# Designing a helical minibinder against PhoU

An aspartate sits among the valines and other nonpolar side chains of one helical face of PhoU, a phosphate-specific transport system accessory protein from Gammaproteobacteria. That face is the target here, and the binder is a 94-residue miniprotein.

Target sequence: MDNLNLNKHISGQFNAELEYIRTQVMTMGGLVEQQLSDAITAMHNQDSELAKRVIDGDKQVNMMEVAIDEACVRIIAKRQPTASDLRLVMAIIKTIAELGAYR

Starting binder: MSEEITFKVGGKTFVVDVNDEIYQAIIEVFIRRLSRRPYRKYPERLAKAVKEGDIEEIEEVLEEVKDKLREDRKKLNKKFDELFEELFEEEEEE

Here is the predicted structure of the unmutated complex.
Amino acid sequence: MDNLNLNKHISGQFNAELEYIRTQVMTMGGLVEQQLSDAITAMHNQDSELAKRVIDGDKQVNMMEVAIDEACVRIIAKRQPTASDLRLVMAIIKTIAELGAYR
Amino acid sequence: MSEEITFKVGGKTFVVDVNDEIYQAIIEVFIRRLSRRPYRKYPERLAKAVKEGDIEEIEEVLEEVKDKLREDRKKLNKKFDELFEELFEEEEEE
């Protein structure tokens, strides 16, 4: 009985962690896209203040990359997986690596 | 007055001499970021363009990266959709 509740809780937590990772990766991509647009605008307008904001905003992107990496590590460490769960975790890792977010 | 910025991309070391604060900011942020996969092909183009003051080439590189980022986000979102659909199909078999 306790094992059934743990397995059910772990599966629900797994789905929540996947959705968190999806949301963070999509948000990070949007921030980087905005930084690229702001850099181009700063060049066109000779806007040093906007350029400084691009530099400052890079700290947020770096923090998100670290947070995404940590979430991936937690899934692997926490799930101690069944074969089925491991296949899903490996699919997530491959997806993150394709975006370069994992390195 | 100019300043030298030194950075590494894929094990190569680049030195870029710039005398414009906006171009320095672009180099400090985007050359480091572009050195990651899958964007590794852009850093040398960007560094050369900044060194030469070629504003049109800088913009072209940044626009190409922006387009690739949009495409990669769409591909990733589709992969997440496929993964979640696989999870629901496994639950429905029972």

All structures and effects on binding described here come from computer prediction, not from laboratory tests.

The binder meets the target mainly through its helix 1, which runs past target M43, I55 and D58, and its helix 3, which stretches from target H44 past L36 and E33 to L18. Each round makes one or more substitutions in the baseline, the best design so far, and is compared with it.

## The edges of the interface

Round 1 changes E to L at position 59, in helix 3. The variant's predicted grip on the target is no tighter or looser than before. Binder E59 lies against target I40 and hydrogen-bonds to target H44. The leucine keeps I40 and trades H44 for target M43, while binder K66 loses its hydrogen bond to target S37. The added nonpolar contact may simply offset the lost polar ones. The starting design remains the baseline.

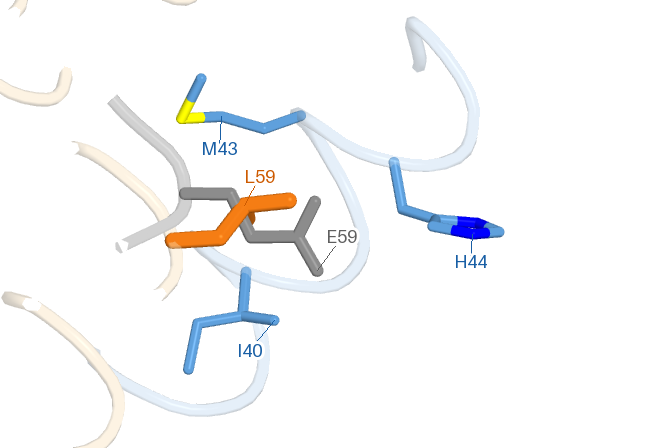
E to L at position 59 beside target I40, M43 and H44, with the old side chain in gray, the new one in orange and target residues in blue. Each close-up shows one of several predicted models, with close polar atoms joined by dashes; the text follows the consensus of the predictions, so the two can differ.

Round 2 changes I to V at position 22, I to V at position 58 and R to H at position 70. The resulting complex is likely looser than the baseline's. In helix 1, binder I22 touches target A42, M43, Q46 and D47, whereas the valine sits against target S48 and A51. In helix 3, binder V58 still meets target M43, and binder H70 replaces a salt bridge to target E33 with a hydrogen bond. Losing that charge pair could be costly, but its effect cannot be separated from that of the shorter side chains. None of the three is kept.

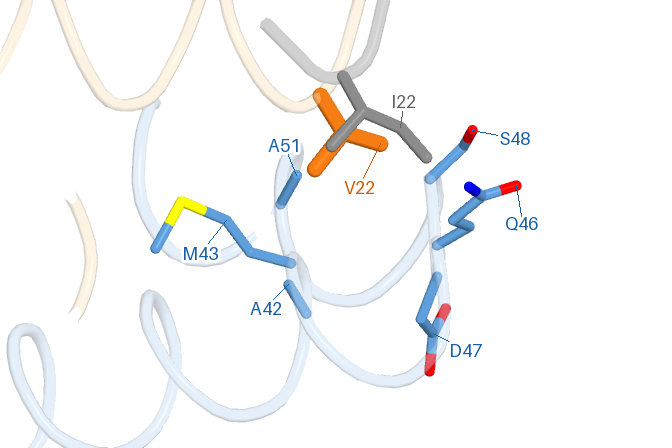
I to V at position 22, shown with target A42, M43, Q46, D47, S48 and A51.

Round 3 changes R to K at position 36, in the loop after helix 1. With this lysine, affinity is expected to hold steady. Binder R36 forms a salt bridge with target E65 but also lies near the like charge of target R103. The lysine instead rests along target A101, Y102 and R103, and hydrogen-bonds to the R103 backbone. The two arrangements seem about equally useful, and the baseline keeps its arginine.

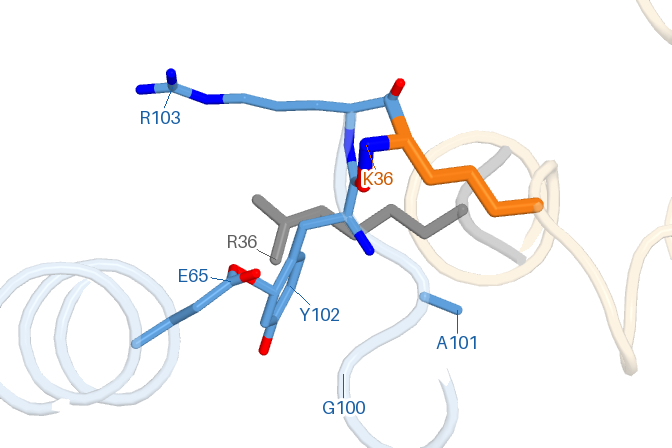
R to K at position 36, with target E65 and the stretch from G100 to R103.

Round 4 changes F to Y at position 84, toward the far end of helix 3. The modelled hold on the target is about as firm as before. Binder F84 lies against target L18 and E19. The tyrosine keeps L18, reaches target R22, and hydrogen-bonds to both the side chain and backbone of E19. Such bonds may gain little at an edge where water can supply the same partners. The substitution is not carried forward.

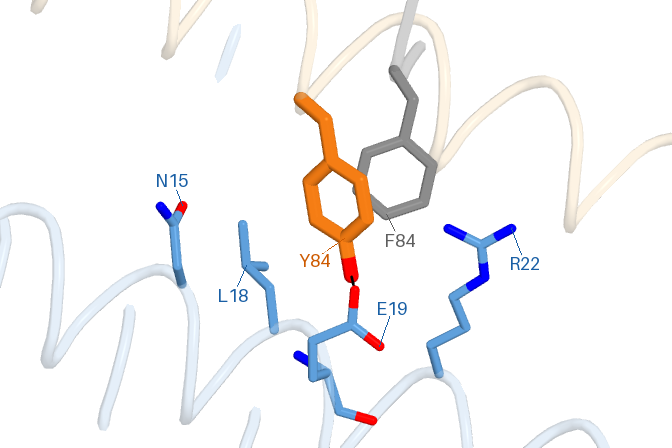
F to Y at position 84, near target N15, L18, E19 and R22.

## Helix 1, its loop and the length of helix 3

Round 5 changes I to V at position 22, I to V at position 26 and F to V at position 80. This binder likely forms a looser complex than the baseline does. The pose shifts: binder V22 moves to target A51 and K52, and binder V26 adds target A51 and I55 to its contact with M43. Binder V80 keeps target R22 but loses I21, and binder V29 leaves target V54 and I55. Shrinking three nonpolar side chains at once plausibly spoils the fit, although no single one can be blamed. The baseline stands.

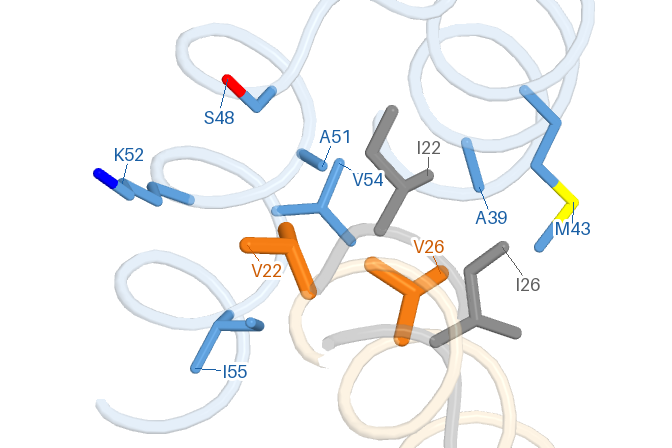
I to V at positions 22 and 26, with target M43, A51, K52, V54 and I55 among the surrounding residues.

Round 6 changes R to E at position 37, in the loop. Predicted affinity stays about level. Binder R37 has no consistent partner on the target, and the glutamate only grazes target E98. A charge reversal with so little effect suggests that this side chain is largely outside the interface. It is not adopted.

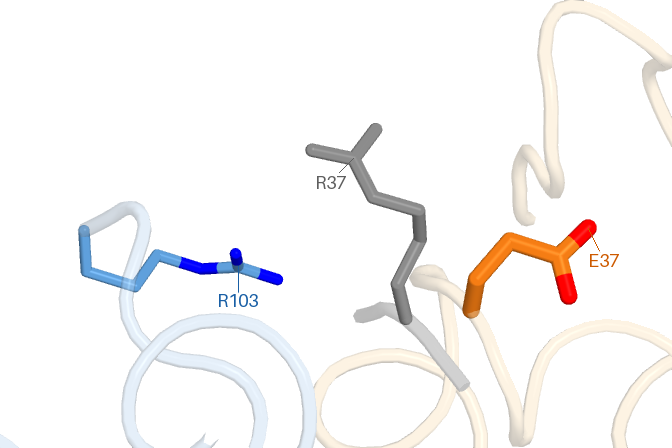
R to E at position 37, shown with target R103.

Round 7 changes I to R at position 22, D to G at position 72 and L to A at position 76. The variant's computed grip is looser than before. Binder R22 hydrogen-bonds to the backbone of target Q46 and lies along S48 and A51. Position 72 only brushes target L99 with either residue. Binder L76 spans target V25, M26 and T95, of which the alanine retains only T95. That lost packing is one possible cause, and glycine's tendency to destabilize a helix is another. All three substitutions are dropped.

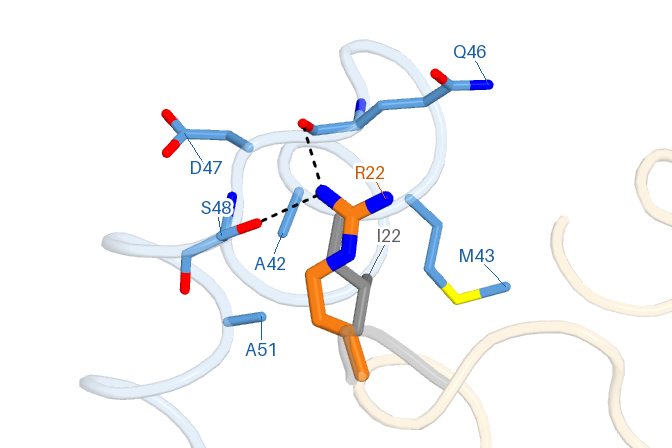
I to R at position 22, beside target A42, M43, Q46, D47, S48 and A51.

Round 8 changes L to S at position 69, in the middle of helix 3. The complex is likely looser than with the baseline. Binder L69 sits against target V32 and E33, while the serine hardly reaches E33 and misses V32. Contacts also slip in helix 1, where binder I22 leaves target A42 and M43. A small polar side chain probably cannot cover the nonpolar surface that leucine buries here, so leucine stays.

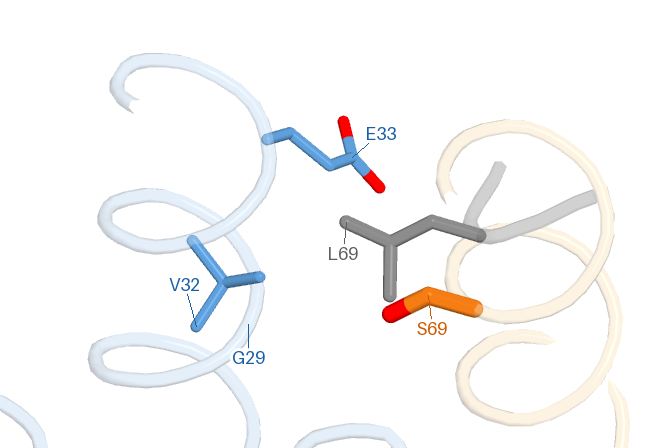
L to S at position 69, facing target G29, V32 and E33.

Round 9 changes L to E at position 76. With this glutamate, affinity is predicted to fall. The new side chain hydrogen-bonds to target T95 but gives up the leucine's packing with target V25, M26 and T95. The hydrogen bond apparently does not pay for putting a charge into a mostly nonpolar patch. Together with the alanine of round 7, this suggests that the position needs nonpolar bulk. The baseline is unchanged.

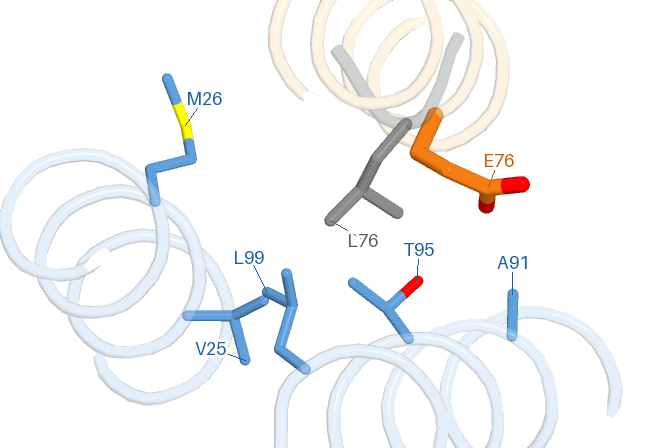
L to E at position 76, among target V25, M26, A91, T95 and L99.

## The surface around target D58

Round 10 changes V to K at position 29, R to V at position 33 and D to Y at position 81. The predicted grip is far looser than before. Binder R33 lies across target V32 and V61 and forms a salt bridge with target D58, whereas the valine makes no lasting contact. Binder K29 takes over the pairing with D58 and hydrogen-bonds to target Q35, but loses the valine's contact with target I55. In helix 3, the salt bridge from binder D81 to target R22 gives way to a glancing touch from tyrosine. The new charge pair evidently does not make up for the combined losses, and the set is discarded.

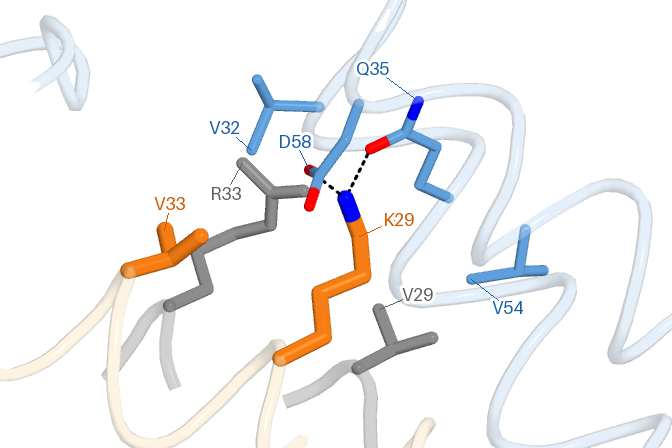
V to K at position 29 and R to V at position 33, with the old binder laid onto the new pose beside target V32, Q35, V54 and D58.

Round 11 changes R to D at position 33. The complex is likely much looser than the baseline's. The aspartate loses the arginine's salt bridge and its packing against target V32 and V61, and it puts a negative charge next to target D58. This lone substitution shows that the position matters in the model. Since the uncharged valine of round 10 also belongs to a much weaker variant, losing arginine's reach and charge may count alongside the repulsion. Binder R33 stays.

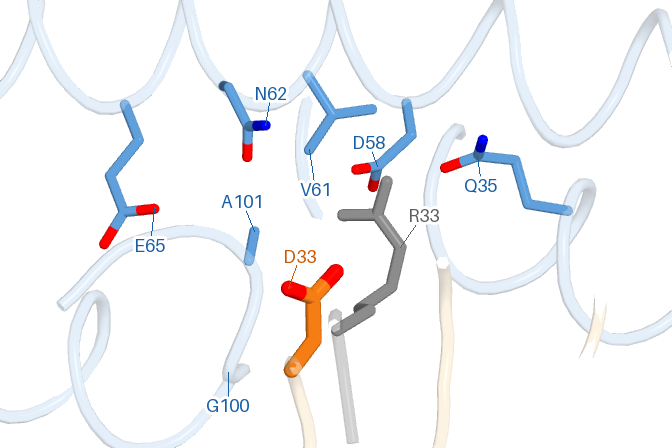
R to D at position 33, with target Q35, D58, V61, N62 and E65 nearby.

Round 12 changes Y to L at position 23, V to M at position 29 and L to F at position 34, all in helix 1. With these three, affinity is predicted to rise. Binder L23 touches target M43 more lightly than the tyrosine does, and binder M29 keeps target V54 while leaving I55 and D58. Binder L34 has no regular contact, but the phenylalanine reaches target V32 and L36. Covering that nonpolar surface is an appealing explanation for the gain, though the round does not isolate it. This variant becomes the baseline.

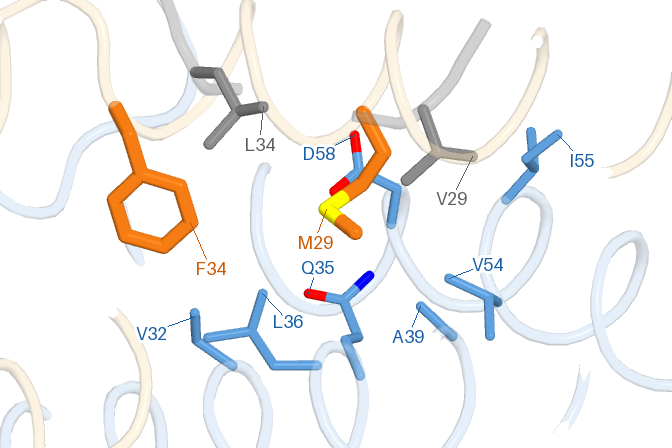
V to M at position 29 and L to F at position 34, shown with target V32, L36, V54, I55 and D58.

## The start of helix 1 and the face of helix 3

Round 13 changes I to R at position 22, on the new baseline. The modelled grip is neither tighter nor looser than before. Binder I22 here touches target A42, Q46, D47, S48 and A51. The arginine lies along target S48, A51 and K52 and hydrogen-bonds to the S48 backbone, while binder I26 slides from target A39 and M43 to A51 and I55. This rim seems to accept either side chain, which hints that the loss in round 7 comes from the other substitutions, although the baseline differs. Isoleucine is retained.

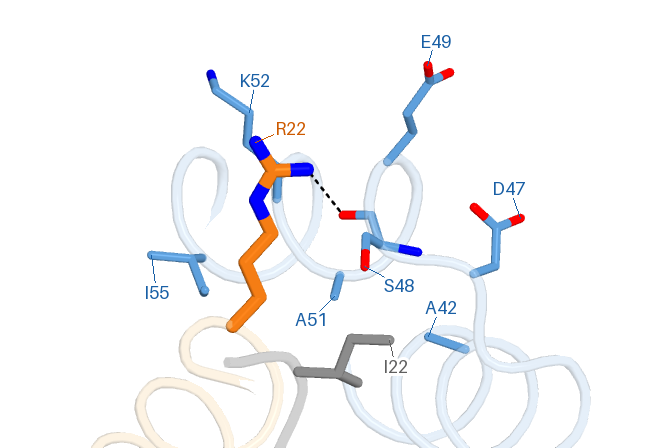
I to R at position 22, next to target A42, D47, S48, A51 and K52.

Round 14 changes I to R at position 22, I to L at position 27 and F to Y at position 88. The complex is likely no different in strength from the baseline's. Binder R22 again rests against target S48 and A51. Positions 27 and 88 make no dependable contact before or after, so these conservative changes probably have little to act on. None is carried forward.

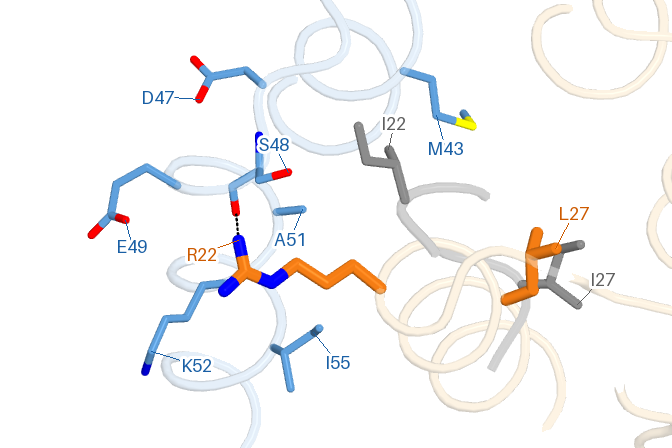
I to R at position 22 and I to L at position 27, with target M43, D47, S48, A51 and K52.

Round 15 changes L to R at position 62, K to R at position 66 and F to H at position 80, all in helix 3. Affinity is expected to fall sharply. In the baseline, binder L62 meets target I40, and binder K66 lies along target E33 and L36 with a hydrogen bond to S37. Binder F80 sits against target I21, R22 and I92. The variant cannot be placed reliably on the target, so its contacts cannot explain the result. Putting charged or polar groups at two nonpolar contact points is a plausible but unproven cause. The baseline stays as it is.

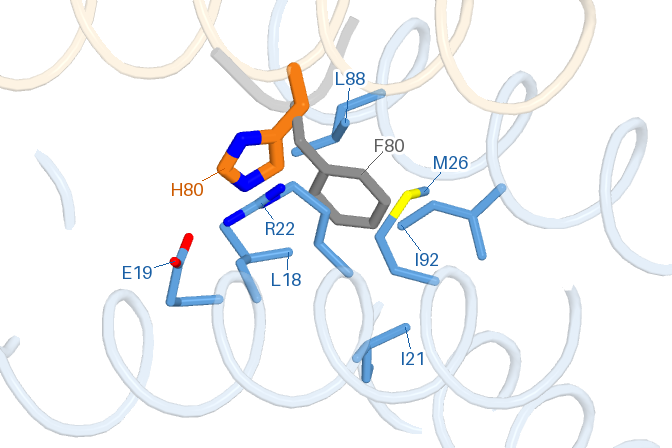
F to H at position 80, shown with target L18, I21, R22, M26 and I92.

Round 16 changes V to I at position 65, in helix 3. The variant's predicted grip is tighter than before. In the baseline, binder V65 only skims target L36, whereas the isoleucine settles against it. The extra carbon probably closes a small gap while keeping the side chain branched and nonpolar. Helix 1 also adjusts, with binder I26 moving from target A39 to A51 and I55. The substitution is kept.

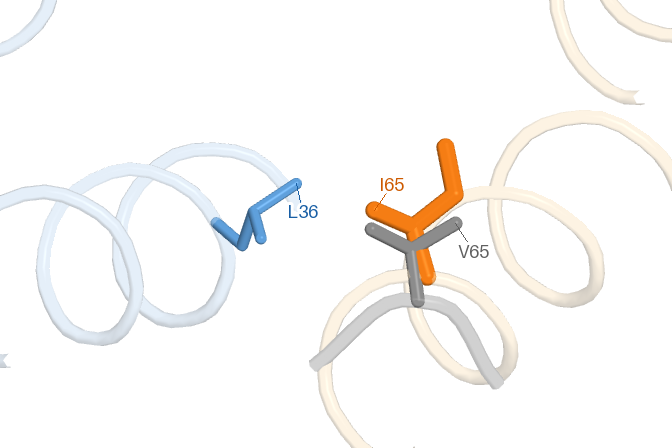
V to I at position 65, against target L36.

## The resulting complex

The best design overall is the round 16 variant, which carries L23, M29, F34 and I65. It is predicted to bind better than the starting design, and its interface is modelled with confidence.

Final binder: MSEEITFKVGGKTFVVDVNDEILQAIIEMFIRRFSRRPYRKYPERLAKAVKEGDIEEIEEVLEEIKDKLREDRKKLNKKFDELFEELFEEEEEE

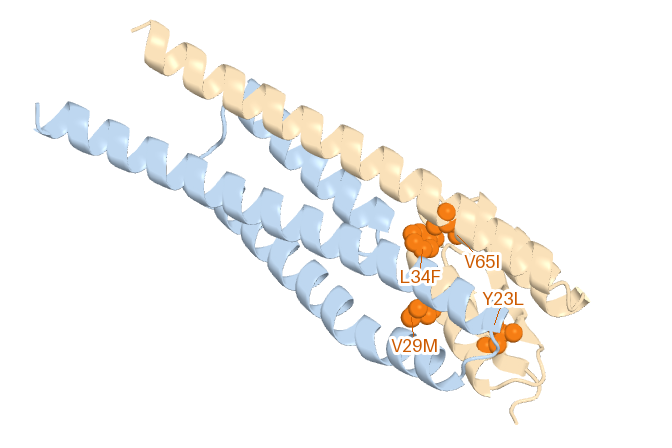
The whole final complex, with the target in pale blue, the binder in pale orange and the side chains that differ from the start as orange spheres.

## What the target wants from a binder

The predictions favor a long, positively charged side chain at binder position 33. In the final model, this arginine lies over target V32 and V61, forms salt bridges with target D58 and E65, and hydrogen-bonds to target N62. Both variants that replace it are predicted to bind far more weakly.

They also favor close nonpolar packing around target V32 and L36, supplied by binder F30, F34, L62, I65 and L69, and a leucine at position 76 against target M26 and T95. Single substitutions support isoleucine at 65 and leucine at 69 and 76, while the support for F34 comes only from a combined change. Binder F80 and the salt bridges from binder R70 to target E33 and from binder D81 to target R22 seem worth keeping, though none is tested alone.

The edges appear more forgiving, since binder positions 22, 36, 37, 59 and 84 each accept a substitution with little predicted effect. The changes to avoid are placing an acidic side chain beside target D58, shrinking several nonpolar contacts at once, and trading the leucines at 69 or 76 for small or polar residues, even when a hydrogen bond comes in return.